Designing a nanobody against (S)-benzoin forming benzil reductase

Target, (S)-benzoin forming benzil reductase: MNYLIITGGTRGLGEEIVKSFAKEDTHIISIARGENQELQALVEARGGKFTPIQFDLADIEKVENLMEEVFHRIDKKSANSIHLVNNAGIVAPIKPIERCEAEEIIKSQHVNLVAPMLMISSFCKMTASLHCEKRVINVSSGAAKRPIFGWSSYGSSKAGLDLFSQGAALDQEKTEHPVKVLSFYPGIMDTDMQAEIRSSAKEDFINVETFQNYKEEGKLLPPKQVAEVVVQLLETDSFPNGEVVAVQDYL

Starting nanobody, numbered sequentially like the target: DVQLVESGGGLVQAGGSLRLSCAASGFTIREATMYWGRQAPGKGREWVSGIFAGGDETAYASSVKGRFTISRDNAKNTLYLQMNNLKPEDTALYYCVKRSYGGDGDGSDGPVEDYWGQGTQVTVSS

This is the structural model for those sequences.
Amino acid sequence: MNYLIITGGTRGLGEEIVKSFAKEDTHIISIARGENQELQALVEARGGKFTPIQFDLADIEKVENLMEEVFHRIDKKSANSIHLVNNAGIVAPIKPIERCEAEEIIKSQHVNLVAPMLMISSFCKMTASLHCEKRVINVSSGAAKRPIFGWSSYGSSKAGLDLFSQGAALDQEKTEHPVKVLSFYPGIMDTDMQAEIRSSAKEDFINVETFQNYKEEGKLLPPKQVAEVVVQLLETDSFPNGEVVAVQDYL
Amino acid sequence: DVQLVESGGGLVQAGGSLRLSCAASGFTIREATMYWGRQAPGKGREWVSGIFAGGDETAYASSVKGRFTISRDNAKNTLYLQMNNLKPEDTALYYCVKRSYGGDGDGSDGPVEDYWGQGTQVTVSS
């Protein structure tokens, strides 16, 4: 049995990752606020298993209990692989720092950074004795590499996630059965997240026209193509452990 | 300004057939994941069948598999549900639904806000 634990797996990139991973002898544990019964039916029709768990990642105090629930659904003795994809995130707030509400900033960090950190920590603890392949891919962003006007919360959360991924990979190298961890930059995709960015007022997000031009010029990546790269990274013999990788390097 | 207008419901005897239509506007139906939901009197909403964005992959609830067929006509921007061998338990208000791109799918974790039509009534007499 090959297990995939995924956050945000019911729509967009996450949905396409699930579709690309699903086959016989797969068990997908989807952590999301919403339902996707067509995705569940598709996975089951391919001979896989789909376990939806409704959960709000902003509830960081409950993440450890969530991971206990997740691992109750995993047969650790018979697992061939157990993988975690931290895909869920939010782009808000998109506005200058002086116009952000404290609650918006806090939620951004909780969803994009703290929840993944707690999930990785729990994942490493709960798989420490297992000999199977154990991989974590954290969906990050190129926004982590440089400041962008109006995007300080999002960019900082992804920069923190990149450093945490590198640190977790380093720590795991000292263990008998290491979890391998990387950060992944998915590029500019045709998604609702990109539509939210494009709907920003110019005074909140000076670069809004640049993102509108990406759509108009046909430069957006199909989520299916990006998802195929993620699954390739989960299944490769040469996982780039502790690295920050971009989808463009695999296209 | 997403709009979904269902039609084709009605009264039919058990074993009969109906075809539901959903005229969509405000978006390109080929690029959206669409599904049919239904709600029987006194019960919650039930997912019936879906068709994925960008292709013709489809999925069905076990209760309707082999009897119902979801399809779309991209030129007419219209979703269909062909319902054959109808049973009294298929009696429900049938909704056309556009799956929202927001929420959990693109690294976002927010509320799920699918777009629902007004529904069309299907009544199957025994």

All structures and outcomes here are computed, and none has been tested by experiment.

What does G107L+P111L do to the starting nanobody? Prediction: computed binding goes down. Originally, Gly107 in CDR3 makes a backbone hydrogen bond with target Gly89, while binder Pro111 has no stable contact. The variant has no reliable pose, so the cause is unclear, and the starting design stays.

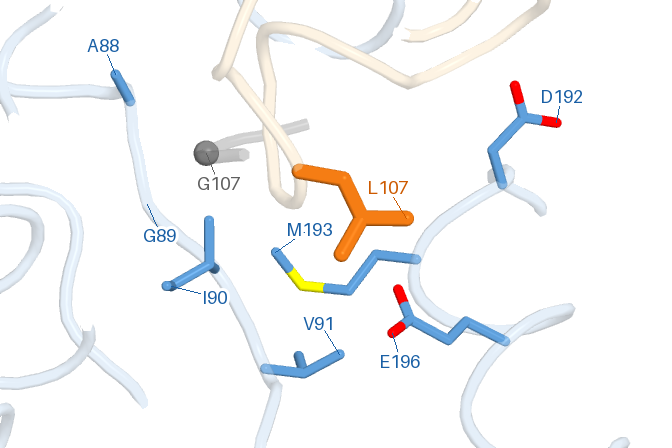
G107L overlaid on the earlier pose near target Gly89, Val91 and Met193, with old side chains gray, new ones orange and target residues blue. These views use one predicted model apiece and draw its polar contacts as dashes; the text counts only contacts that most of the models share.

How does F52L+D104N fare? Prediction: the calculation disfavors it. Phe52 in CDR2 lies against target helix residues Glu15, Lys19, Glu38, Leu39 and Leu42, and binder Asp104 hydrogen-bonds to target Thr10, Arg33 and Gly34. Shrinking the ring or removing the charge could each matter, but the variant cannot be placed confidently and is dropped.

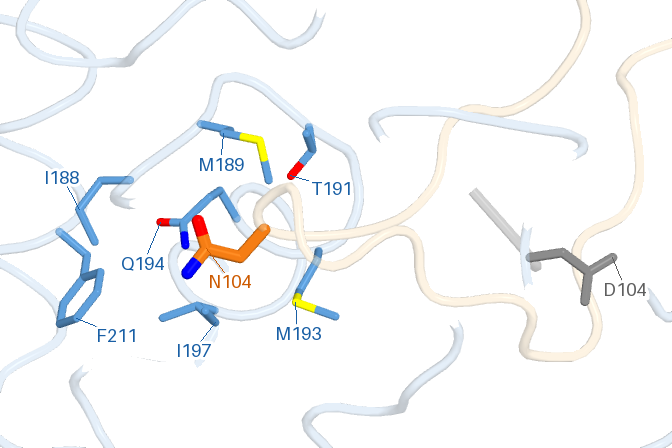
D104N overlaid on the earlier pose, with target Thr191, Met193 and Gln194.

What follows from Y101W+D106Y+G107L+S108N, all in CDR3? Prediction: computed binding rises sharply, making this the best design so far. The pose shifts. Binder Trp101 rests on target Arg11, which tyrosine only grazed. Binder residue 106 leaves target Thr191, Asp192 and Met193; as tyrosine it packs against Arg33, Ile90, Lys107 and Val111 and hydrogen-bonds to Asp56 and Arg11.

Binder Leu107 keeps the bond to target Gly89 and adds nonpolar contact with Val91 and Met193. Binder Asn108 meets target Gly8 and bonds to the Leu13 backbone, where serine had little contact. Better filling of this surface probably helps, though no substitution can be credited alone.

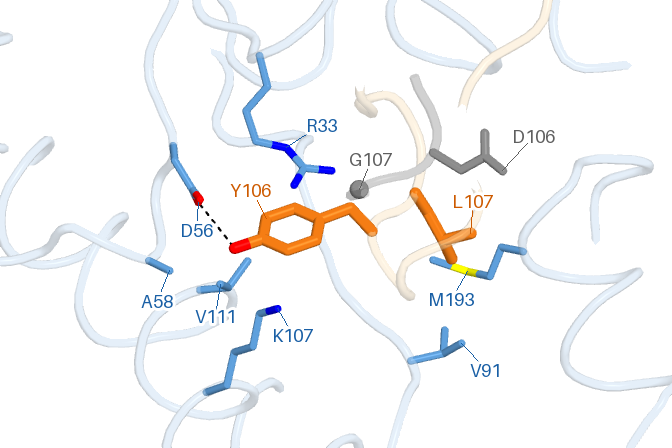
D106Y and G107L near target Asp56, Val91, Lys107 and Met193, with the old binder overlaid on the new pose.

What happens with N108G+P111L? Prediction: computed binding goes up, and both substitutions are carried forward. Binder Gly108 trades the asparagine's contacts for backbone hydrogen bonds with target Gly9, Thr10 and Arg11. Binder Leu111 leans on target Arg33, which proline hardly reached. Either could contribute. Leucines at 107 and 111 were disfavored together in the starting design, so their context appears to matter.

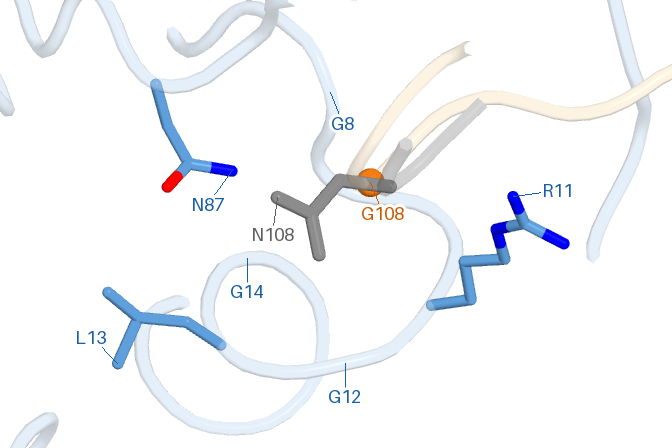
N108G beside target Gly8, Arg11 and Leu13.

How does the calculation treat G108S+D109F+G110R+V112I? Prediction: it strongly disfavors the variant, which is set aside. The pose moves, and binder Ser108 loses the bonds to the target's Gly9–Arg11 backbone. Binder Asp109 had a salt bridge and hydrogen bonds with target Arg33; phenylalanine lies against target Lys107 instead. Binder positions 110 and 112 contribute little before or after. Losing the polar anchors plausibly explains the fall.

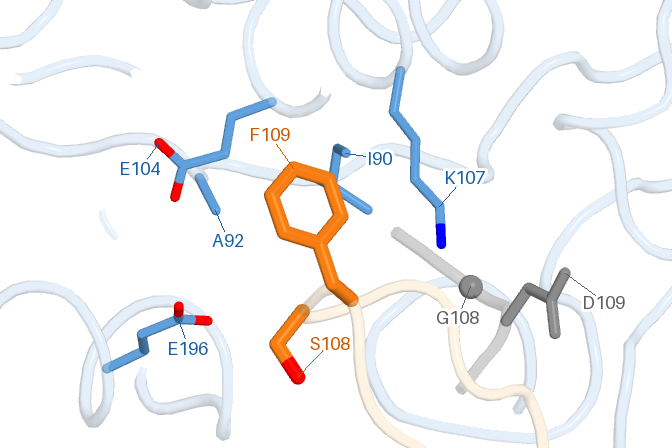
D109F and G108S with target Ile90, Glu104 and Lys107, the old binder overlaid on the new pose.

What about F52L+W101Y+Y106D+G108S? Prediction: computed binding drops steeply, so nothing is kept. The variant replaces binder Phe52 on the target helices, Trp101 on target Thr10 and Arg11, Tyr106 beside target Asp56, and the backbone-bonded Gly108. Lost aromatic surface may matter, but no dependable pose emerges to show it.

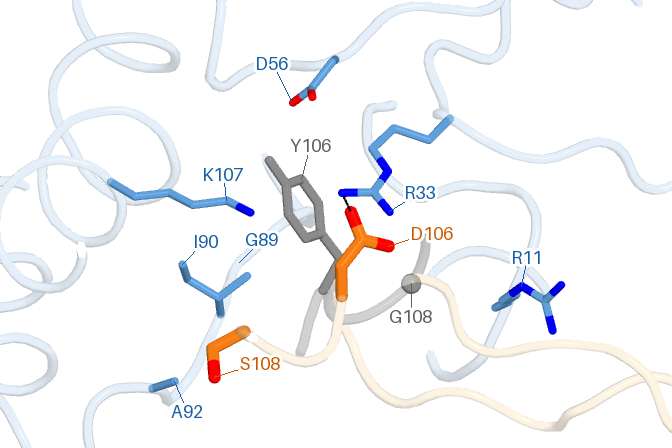
Y106D and G108S with target Arg11, Arg33, Asp56 and Ile90.

Where does G102Y+Y106F lead? Prediction: to a large decrease in predicted affinity, leaving the best design so far unchanged. Binder residue 102 only brushes target Arg11 in either form. Binder Phe106 retains most of the tyrosine's packing but loses the hydrogen bonds to target Asp56 and Arg11, and binder Leu107 slips off target Val91. This suggests the hydroxyl is valuable, although an effect of Tyr102 cannot be excluded.

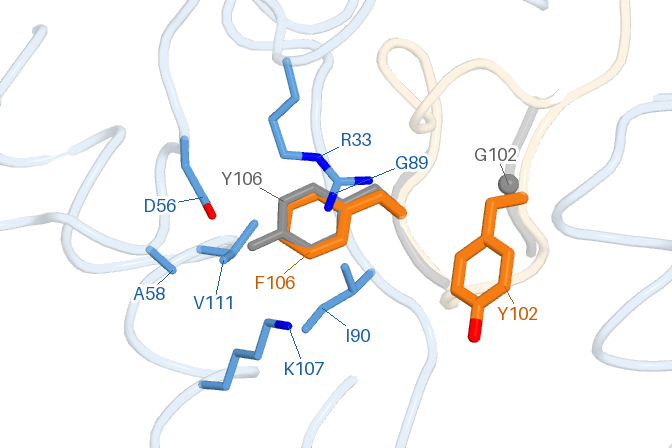
Y106F and G102Y with target Arg33, Asp56, Ile90 and Val111.

What is the effect of R30Y+W101Y+G108N? Prediction: the variant is heavily disfavored and is not retained. Position 30 in CDR1 makes no lasting contact as either residue. Binder Tyr101 lies on target Gly12 and Asp192 instead of Thr10 and Arg11, while binder Asn108 keeps backbone bonds to Thr10 and Arg11. Binder Arg99 comes close to target Arg11, and repulsion between them may add to the cost of losing tryptophan's packing.

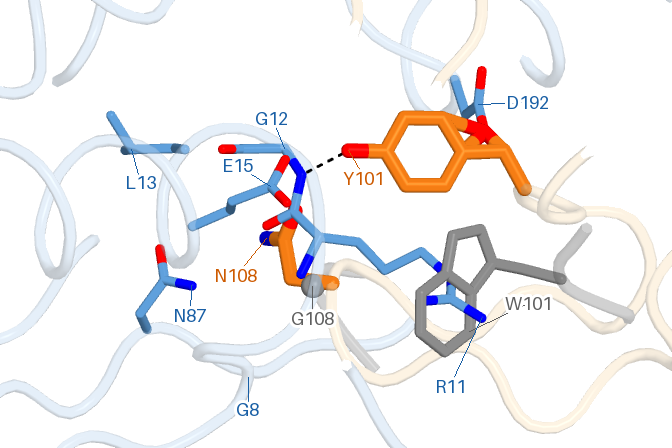
G108N and W101Y with target Gly8, Arg11, Gly12 and Asp192.

And R30Y+G102L+G108N? Prediction: computed binding increases, and this becomes the best design so far. Binder Tyr30 has no stable contact, and Leu102, like glycine, just skims target Arg11. Binder Asn108 keeps backbone bonds to target Thr10 and Arg11, loses the one to Gly9, and adds packing on Gly8 and Asn87 and a bond to Leu13. Binder Gly105 gains a backbone bond with target Val91.

The previous variant shares R30Y and G108N, so the contrast lies in keeping Trp101, adding Leu102, or both. Binder Tyr106 loses its backbone bond to target Arg11 here, suggesting that bond is dispensable.

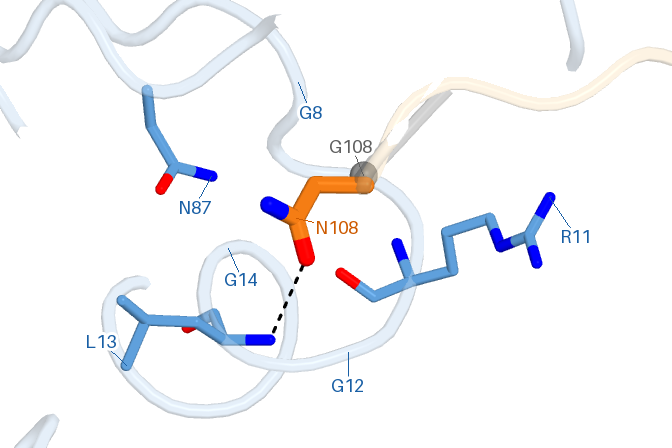
G108N among target Gly8, Arg11, Leu13 and Asn87.

What comes of Y106R+L111V? Prediction: computed binding falls a long way, and the variant is discarded. Binder Arg106 replaces the hydrogen bond to target Asp56 with a salt bridge, but stops packing on target Lys107 and Val111 and brings positive charge near Arg33 and Lys107. The binder's Val111 still touches target Arg33. Repulsion and lost packing probably outweigh the new charge pair.

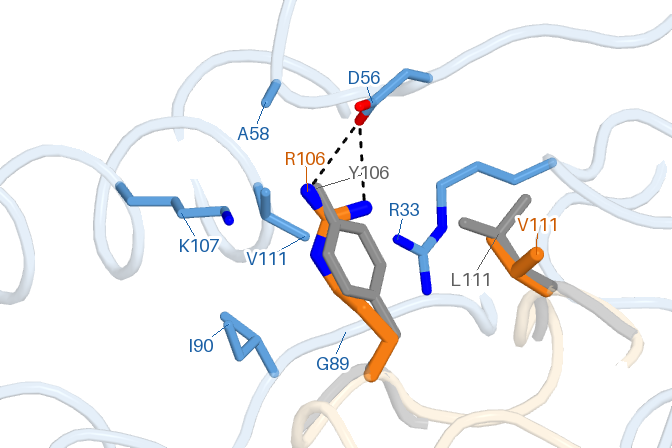
Y106R and L111V with target Arg33, Asp56 and Lys107.

How does F52L+G105S compare? Prediction: it is strongly disfavored and goes no further. It alters binder Phe52, which covers the target helices, and Gly105, which bonds to the target Val91 backbone. No trustworthy pose results, as with every variant containing F52L. That hints that the ring matters, though F52L never appears alone.

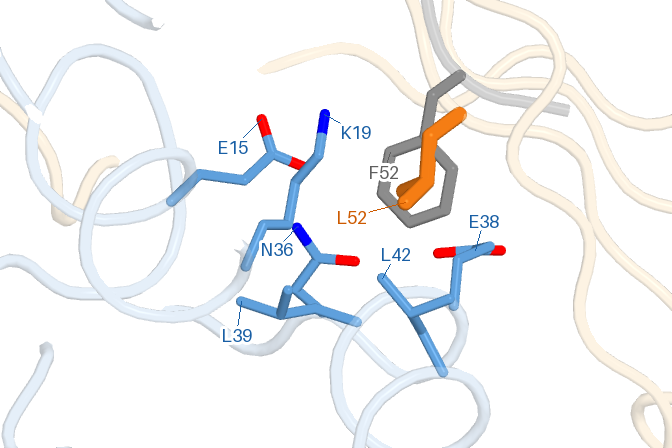
F52L beside target Glu15, Lys19, Glu38, Leu39 and Leu42.

What does G105S+L107G do? Prediction: computed binding goes down markedly, so neither substitution is kept. Binder Ser105 loses the bond to target Val91. Binder Gly107 bonds to target Arg11 instead of Gly89 and gives up leucine's packing on Gly89, Ile90, Val91 and Met193. Leaving this largely nonpolar patch uncovered is a likely cost.

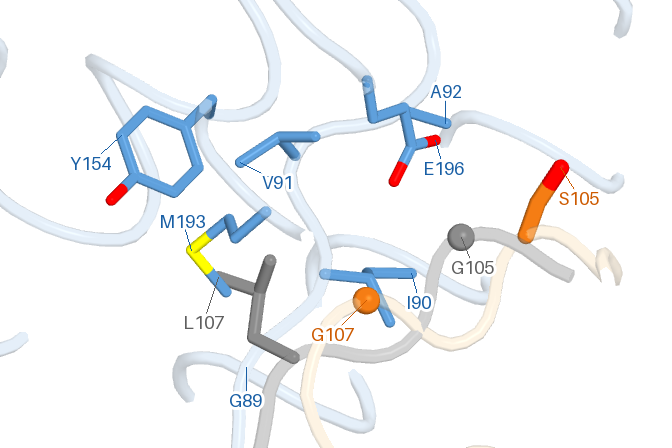
L107G and G105S with target Gly89, Ile90, Val91 and Met193.

What is the result of W101D+G110E+L111K? Prediction: the calculation disfavors it, and the best design so far stands. In a shifted pose, binder Asp101 sits near the similarly charged target Asp192, without tryptophan's packing on Thr10 and Arg11. Binder Glu110 finds no stable partner, and Lys111 loses leucine's contact with target Arg33. The new charges seem to offer little in return for the lost packing.

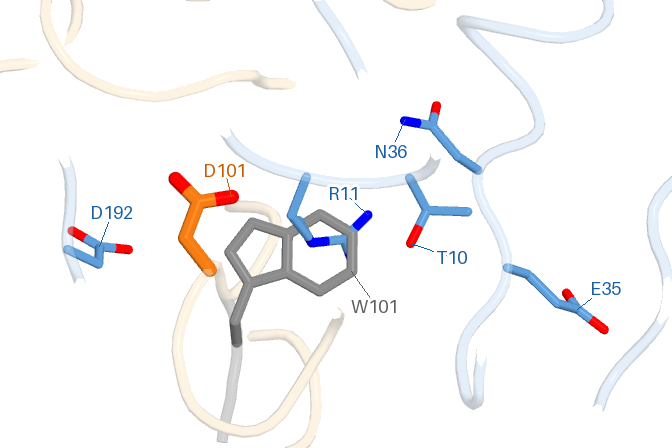
W101D with target Thr10, Arg11 and Asp192.

How is G105H+V112K judged? Prediction: computed binding decreases greatly, and the variant is left behind. The pose changes, binder His105 loses the backbone bond to target Val91, and the salt bridge from binder Asp104 to target Arg33 disappears. Binder Lys112 loses valine's faint contact with target Glu35. Serine at 105 also lacked the Val91 bond, so this turn may need glycine's small size or flexibility.

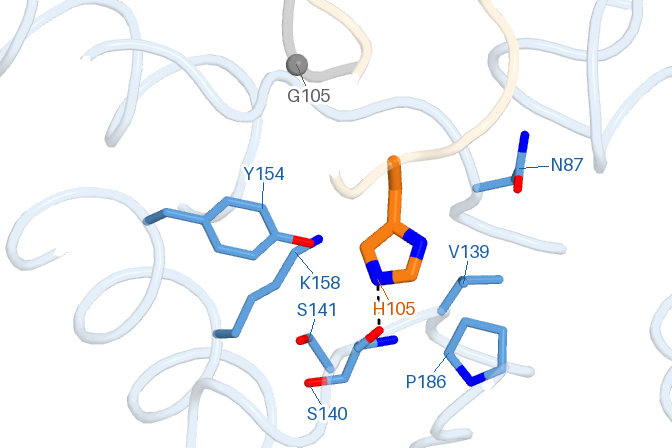
G105H with target Asn87, Ser140 and Tyr154, the old binder overlaid on the new pose.

The best design overall carries R30Y+Y101W+G102L+D106Y+G107L+S108N+P111L. It has a confidently modelled interface and far higher predicted affinity than the start.

Final nanobody: DVQLVESGGGLVQAGGSLRLSCAASGFTIYEATMYWGRQAPGKGREWVSGIFAGGDETAYASSVKGRFTISRDNAKNTLYLQMNNLKPEDTALYYCVKRSWLGDGYLNDGLVEDYWGQGTQVTVSS

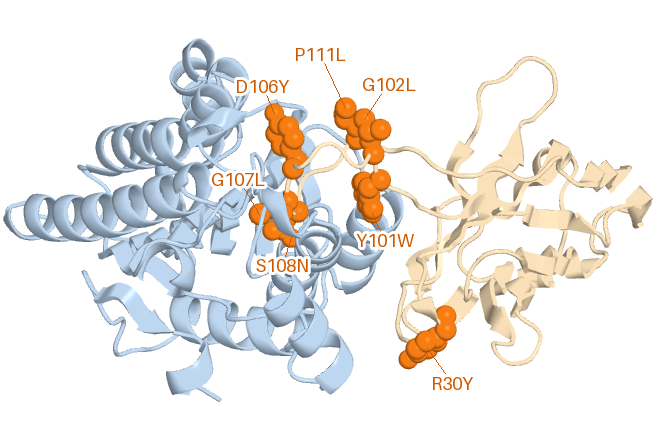
The final complex, with the target pale blue, the binder pale orange and side chains that differ from the start as orange spheres.

Against this target, the predictions favor a CDR3 that combines packing with backbone hydrogen bonds. They favor tryptophan at binder position 101 over target Thr10 and Arg11, glycine at 105 beside Val91, tyrosine at 106 reaching Asp56, and leucine at 107 on Val91 and Met193. Asparagine or glycine at binder position 108 can bond to the target backbone at Thr10 and Arg11. Target Arg33 is met by binder Asp104, Asp109 and Leu111.

On the target's helical face, the favored designs retain binder Trp47 and Phe52 for packing, with salt bridges from binder Glu57 to target Lys19 and Arg46 and from binder Arg99 to target Glu38. Contacts explain no benefit from binder Tyr30 or Leu102. With the caution that substitutions always came in groups, the predictions argue against shrinking binder positions 52 or 107, enlarging 105, replacing Tyr106 or Asp109, and putting like charges near target Arg33, Lys107 or Asp192.